Interviewer: The target is glutaredoxin 1 from Faunimonas pinastri: MANFRVYGFETCPFCKRALNMLLLDGATIDYVKLPTLEERTAWMDERGFVDGDRTFPKVYLVDKEQEVLIGGSDALELYLHTQRAIDEQIAA

The starting minibinder is: NKEEEAEKLLKEIEKQLKKLEDYLKKGKVDSSVQIVIIKFINAIARLKKVAKDNPELQKKAKKLMKKGEKLIIKLKKLLKEEKKKKD

The predicted pose of the binder on its target:
Amino acid sequence: MANFRVYGFETCPFCKRALNMLLLDGATIDYVKLPTLEERTAWMDERGFVDGDRTFPKVYLVDKEQEVLIGGSDALELYLHTQRAIDEQIAA
Amino acid sequence: NKEEEAEKLLKEIEKQLKKLEDYLKKGKVDSSVQIVIIKFINAIARLKKVAKDNPELQKKAKKLMKKGEKLIIKLKKLLKEEKKKKD
Repeated sequence: MANFRVYGFETCPFCKRALNMLLLDGATIDYVKLPTLEERTAWMDERGFVDGDRTFPKVYLVDKEQEVLIGGSDALELYLHTQRAIDEQIAA
Repeated sequence: NKEEEAEKLLKEIEKQLKKLEDYLKKGKVDSSVQIVIIKFINAIARLKKVAKDNPELQKKAKKLMKKGEKLIIKLKKLLKEEKKKKD
């Protein structure tokens, strides 16, 4: 069972997309909301995101207490599709 | 600069591909292999975004993704065999 953490906010369409993909995948989701622009800006600065990478969502794979960045909703989609396709080939 | 970003991403992808190849040469894996796989997939996804209007880069991203998929399949089979051995 894979554990994911999603940083985002309630009105973010790509955040909703990421959450829906994880729900359909049966994943355990830790949704961390950053509701204000000030909180989102501070979070991005703290994590060192710059330029075109200052977007939400930020989706992480969580292993124990470590976070590994997958990316946004497009990166998550590619990750989930890739893992599923590989698992099917191995199970054959 | 999109061209500079693409160069950085190509280097990152090759770095992760070499790490995957090294695991296969050793014939054993550890928990770090999943991190390498994630970094590879992330770099591919970002390259595809940067390459949206560049068909040559899109073709290269597809090639690198296929190369990585073949390596990851072999590595996941090693992980399955290691888990079965401990059961």

Designer: All structures and outcomes here are computed predictions, untested by experiment.

Interviewer: In the binder, Gln34 hydrogen-bonds to target Tyr79, Ile37 grazes target Gln83, Ile44 meets target Leu78, and Ile73 lies against target Ile86 and Gln89. Would p.Gln34Phe/p.Ile37Val/p.Ile44Val/p.Ile73Val make the binder better?

Designer: Probably not; predicted binding is worse. The mutant has no reliable placement on the target, and no single edit can be blamed.

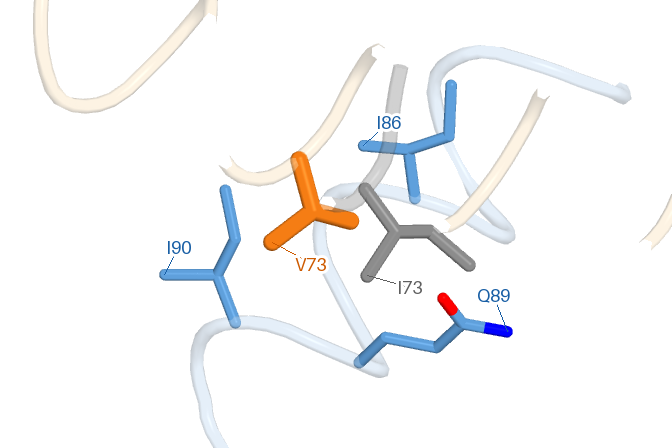
The p.Ile73Val edit is shown with the old side chain gray, the new one orange, and target Ile86, Gln89 and Ile90 blue. In every panel, a dashed line is a polar contact in that particular model; the discussion ignores those that don't recur across predictions.

Interviewer: Binder Ile35 rests on target Val68. What happens to binding with p.Ile35Ala?

Designer: It's roughly unchanged in the prediction, so Ile35 stays. Alanine hardly reaches Val68, suggesting that this contact contributes little.

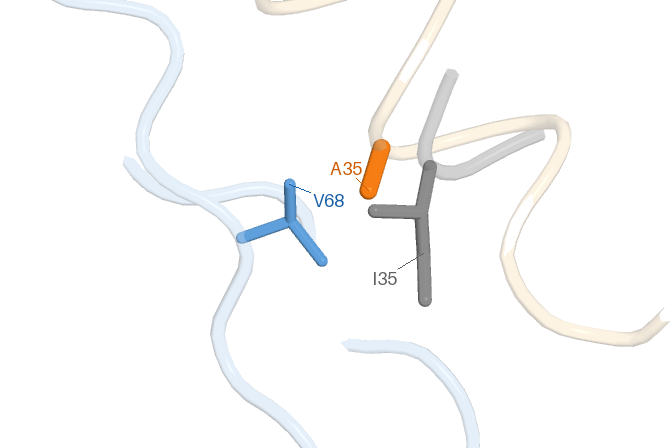
The p.Ile35Ala edit appears beside target Val68.

Interviewer: Binder Ala45 sits against target Ala75. What does p.Ala45Ile do to the strength of the complex?

Designer: It is predicted to weaken it. No convincing bound arrangement emerges, perhaps because a branched side chain needs more room than alanine's methyl group.

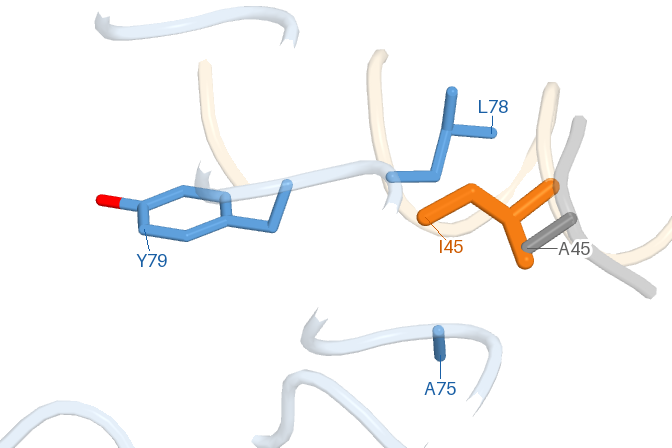
The p.Ala45Ile edit appears with target Ala75, Leu78 and Tyr79.

Interviewer: Ile72, in the binder's third helix, touches target Ile86. Would p.Ile72Met improve the binder?

Designer: Probably, yes, by a large predicted margin, making this the best design so far. Methionine reaches target Thr82 as well as Ile86, and binder Lys76 gains a salt bridge to target Asp87. The longer hydrophobic side chain may cover this target helix better.

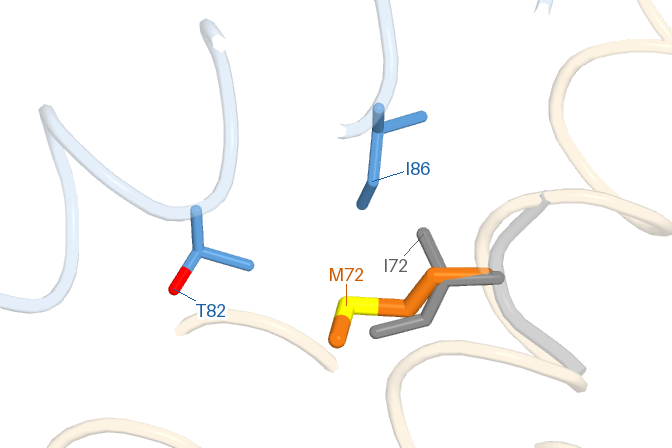
The p.Ile72Met edit appears with target Thr82 and Ile86.

Interviewer: Binder Ile38 nestles among target Leu61, Val68, Ile70 and Tyr79, while binder Arg46 pairs with target Asp53. Binder Lys76 contacts target Gln83, Ile86, Asp87 and Ile90, the last also touched by binder Lys77. What happens with p.Ile38Met/p.Arg46Ala/p.Lys76Gln/p.Lys77Tyr?

Designer: Predicted binding gets much weaker, and the binder's position becomes uncertain. Disturbing a hydrophobic cluster or removing salt bridges could each be costly, but their effects can't be separated here.

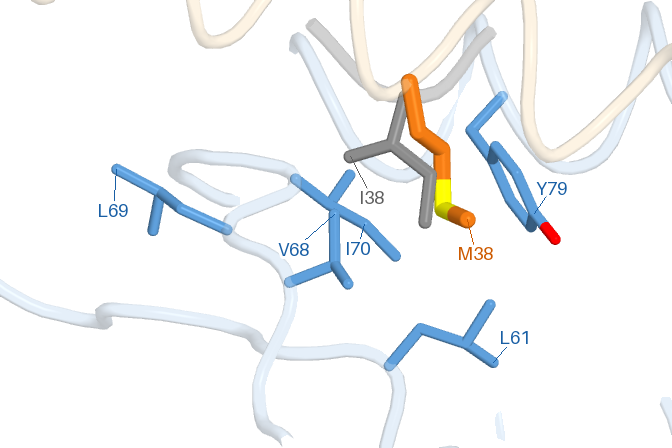
The p.Ile38Met edit appears among target Leu61, Val68, Leu69, Ile70 and Tyr79.

Interviewer: Binder Ile73 still lies against target Ile86 and Gln89. What does p.Ile73Lys do to the complex?

Designer: It weakens it greatly in the prediction, leaving no dependable pose. A charged side chain probably suits the nonpolar surface of Ile86 poorly.

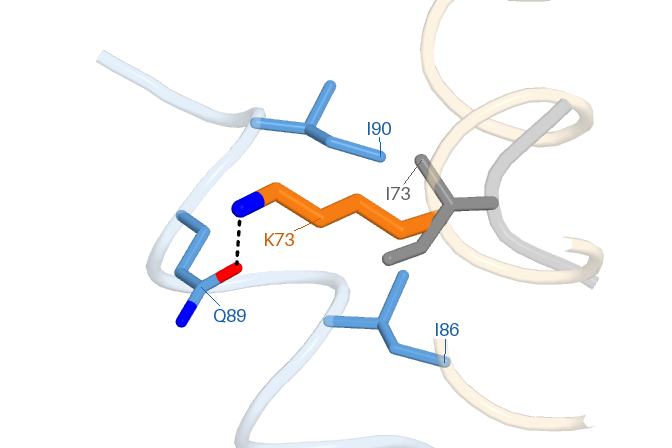
The p.Ile73Lys edit appears with target Ile86, Gln89 and Ile90.

Interviewer: Would p.Ile73Val alone, at that same contact, make the binder better?

Designer: Probably, yes; predicted binding improves, and the edit joins Met72 in the best design so far. Valine touches the same target residues, so the contacts don't explain the gain. A smaller hydrophobic group may simply fit more comfortably.

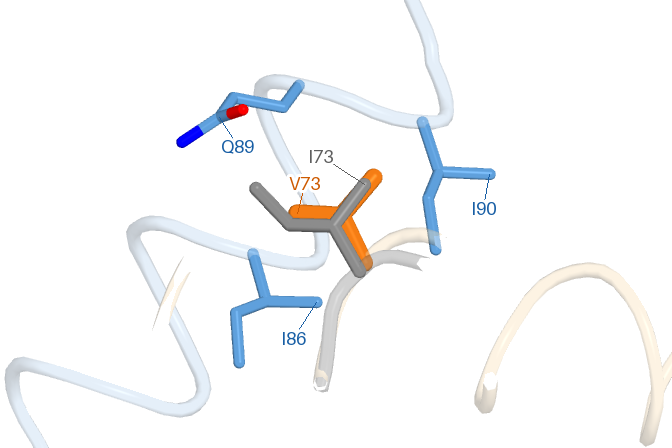
The p.Ile73Val edit appears with target Ile86, Gln89 and Ile90.

Interviewer: Binder Lys80 leans on target Ile90. What happens if we go with p.Lys80Arg?

Designer: Nothing really; modelled binding is similar, so lysine stays. Arginine preserves the charge and the Ile90 contact. Binder Met65 picks up target Leu78, without evident benefit.

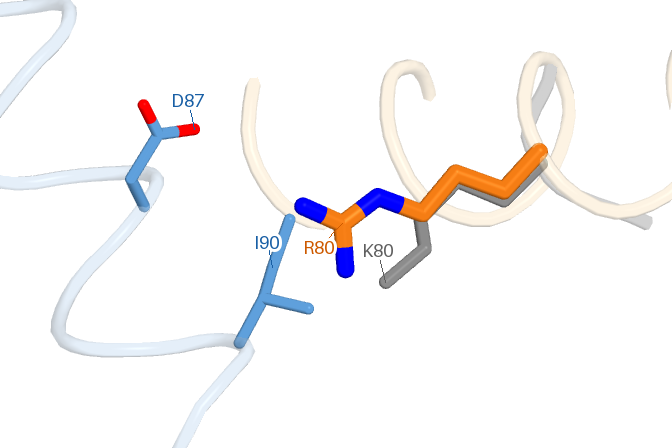
The p.Lys80Arg edit appears near target Asp87 and Ile90.

Interviewer: Back at binder Ala45, against target Ala75, what does p.Ala45Leu do to the strength of the complex?

Designer: It sharply reduces the predicted strength. Leucine touches target Asp74, Ala75 and Leu78, but binder Ile44 loses target Leu78 and binder Lys80 loses target Ile90. The extra bulk may push the binder out of position.

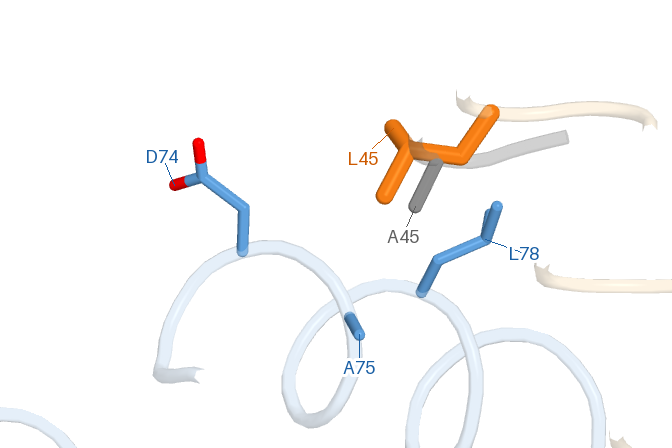
The p.Ala45Leu edit appears with target Asp74, Ala75 and Leu78.

Interviewer: Binder Lys76 hydrogen-bonds to target Gln83, forms a salt bridge with target Asp87, and lies across target Ile86 and Ile90. Would p.Lys76Ile help?

Designer: Probably, yes; it is predicted to bind better and is carried forward. Isoleucine keeps only the Ile86 and Ile90 contacts. Elsewhere, binder Met65 gains target Leu78, binder Gln34 loses target Leu61 and its hydrogen bond to target Tyr79, and binder Lys80 leaves target Ile90. Hydrophobic fit seems to outweigh polar bonds here, perhaps because those must compete with water.

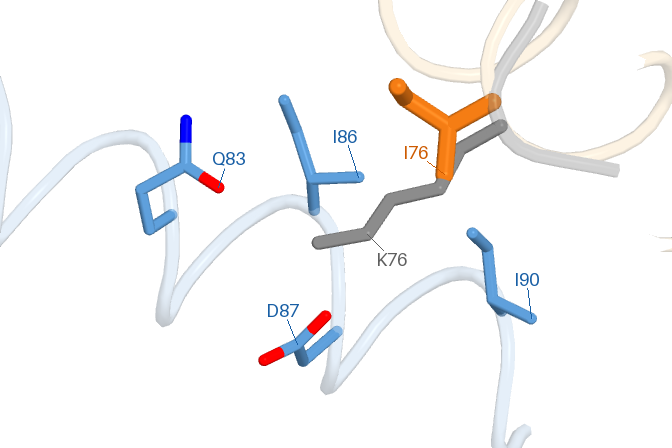
The p.Lys76Ile edit appears with target Gln83, Ile86, Asp87 and Ile90.

Interviewer: Binder Ala45 still faces target Ala75. What happens to binding with p.Ala45Tyr?

Designer: It is expected to get far weaker. Tyrosine meets target Asp74 and Leu78 instead. Binder Ile44 loses Leu78 and binder Lys49 loses its salt bridge to Asp74, although binder Lys80 gains one to target Asp87. As with isoleucine and leucine, crowding is the likely cause.

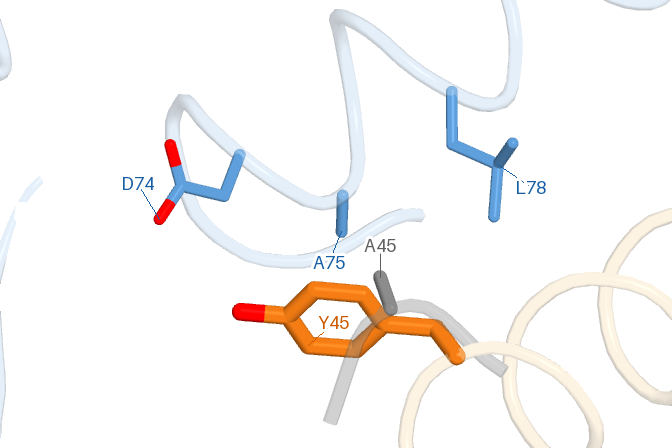
The p.Ala45Tyr edit appears with target Asp74, Ala75 and Leu78.

Interviewer: Binder Met72 spans target Thr82 and Ile86. What does p.Met72Phe do to the complex?

Designer: Nothing notable is predicted, so methionine stays. Phenylalanine covers the same residues, though the salt bridge from binder Lys49 to target Asp74 disappears. Either hydrophobic side chain seems to have enough reach.

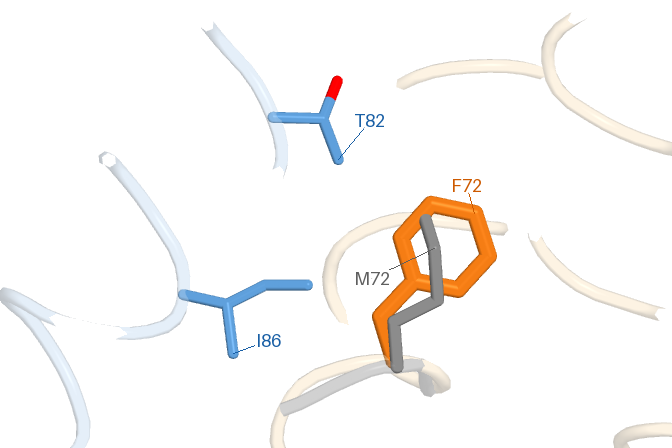
The p.Met72Phe edit appears with target Thr82 and Ile86.

Interviewer: Binder Lys84 makes no lasting contact with the target. Would p.Lys84Ala make the binder better?

Designer: Probably not; predicted binding looks unchanged, and the edit is dropped. Alanine doesn't engage the target either.

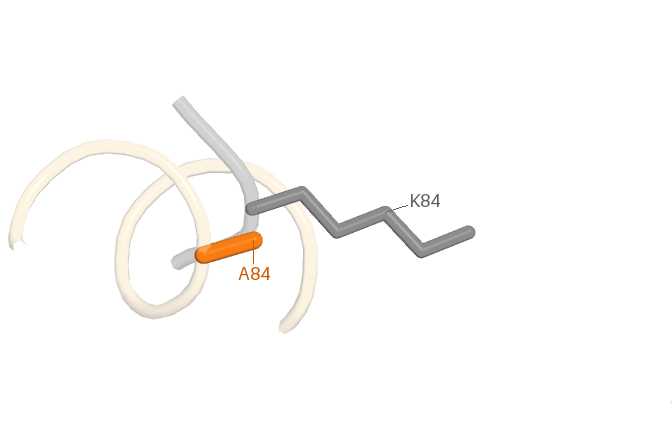
The p.Lys84Ala edit is shown with no target residue close enough to draw.

Interviewer: Binder Asn1, Leu17 and Ser31 have no consistent target partners, and binder Glu69 just brushes target Gln89. What happens with p.Asn1Ser/p.Leu17His/p.Ser31Ala/p.Glu69Leu?

Designer: Computed binding improves, and this mutant becomes the best design so far. Leu69 settles against target Ala85 and Ile86, while the other new residues still lack steady contacts. Binder Met65 loses target Leu78, and binder Met72 loses target Thr82. Leucine plausibly extends the hydrophobic patch, but no mutant isolates its effect.

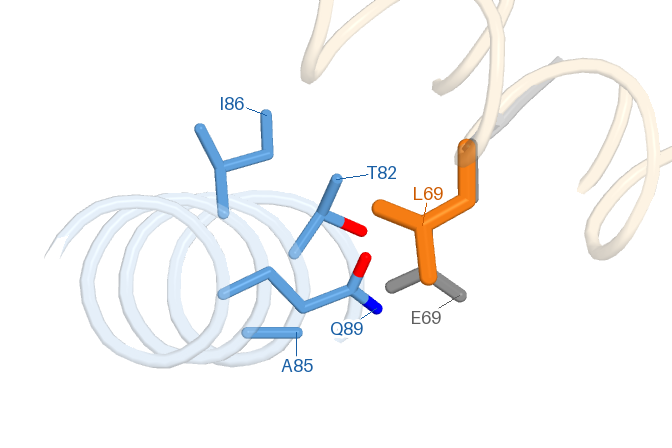
The p.Glu69Leu edit appears with target Thr82, Ala85, Ile86 and Gln89.

Interviewer: Binder Leu69 now covers target Ala85 and Ile86, and binder Val73 meets target Ile86 and Gln89. Binder Lys77 rests on target Ile90, while binder Lys80 skims target Asp87 and Ile90. What does p.Leu69Lys/p.Val73Leu/p.Lys77Asp/p.Lys80Glu do to the complex?

Designer: It weakens it severely in the prediction, with no trustworthy placement. Charge on the hydrophobic patch, more bulk at binder position 73, and acidic groups near target Asp87 could all contribute.

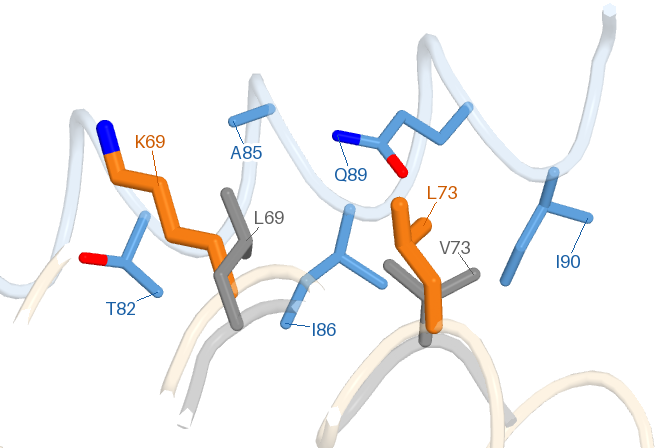
The p.Leu69Lys/p.Val73Leu edits are laid onto the earlier design's pose, beside target Thr82, Ala85, Ile86, Gln89 and Ile90.

Interviewer: Leu10, in the binder's first helix, has no stable target contact. Would p.Leu10Ile improve things?

Designer: Probably not; predicted binding is far worse, and the bound arrangement is uncertain. Interface contacts don't explain this. Isoleucine branches closer to the backbone, which might disturb how the binder's own helices fit together.

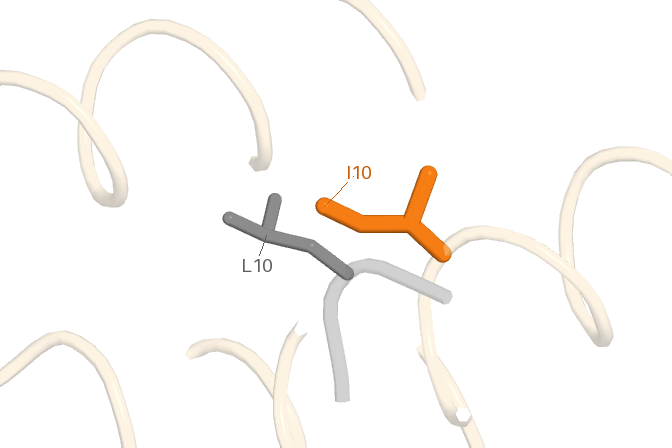
The p.Leu10Ile edit is shown with no target residue near enough to include.

Interviewer: Which design is best overall?

Designer: The one carrying p.Asn1Ser/p.Leu17His/p.Ser31Ala/p.Glu69Leu/p.Ile72Met/p.Ile73Val/p.Lys76Ile. It is predicted to bind far better than the start, with a confidently modelled interface: SKEEEAEKLLKEIEKQHKKLEDYLKKGKVDASVQIVIIKFINAIARLKKVAKDNPELQKKAKKLMKKGLKLMVKLIKLLKEEKKKKD

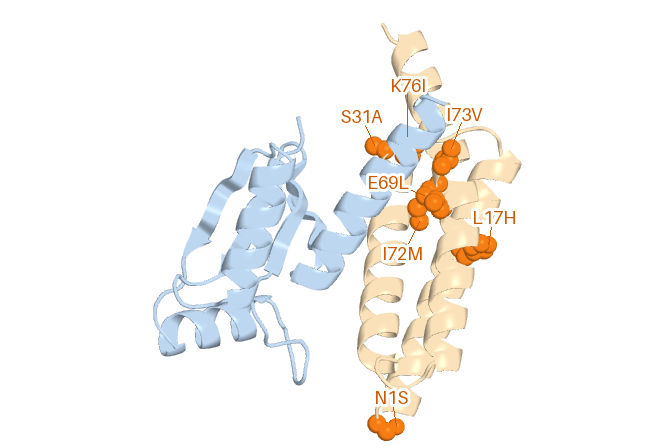
The final complex shows the target in pale blue and the binder in pale orange, with side chains that differ from the start as orange spheres.

Interviewer: What does this target want from a binder?

Designer: The predictions favor two largely hydrophobic helical faces. On the binder's second helix, Ile38 sits among target Leu61, Val68, Ile70 and Tyr79, Ile41 covers target Leu78, Tyr79 and Thr82, and Ile44 meets target Leu78. Binder Asn42 hydrogen-bonds to the backbone of target Ile70, and binder Arg46 pairs with target Asp53, though none of these positions is edited alone. Opposite target Ala75, small Ala45 beats every bulkier replacement tried.

On the third helix, the predictions favor nonpolar side chains around target Ile86 and Ile90: methionine or phenylalanine at binder position 72, compact valine at 73, isoleucine at 76, and possibly leucine at 69. They argue against bulk at 45, lysine at 73, and assuming that a conservative edit away from the interface, as at binder Leu10, is harmless.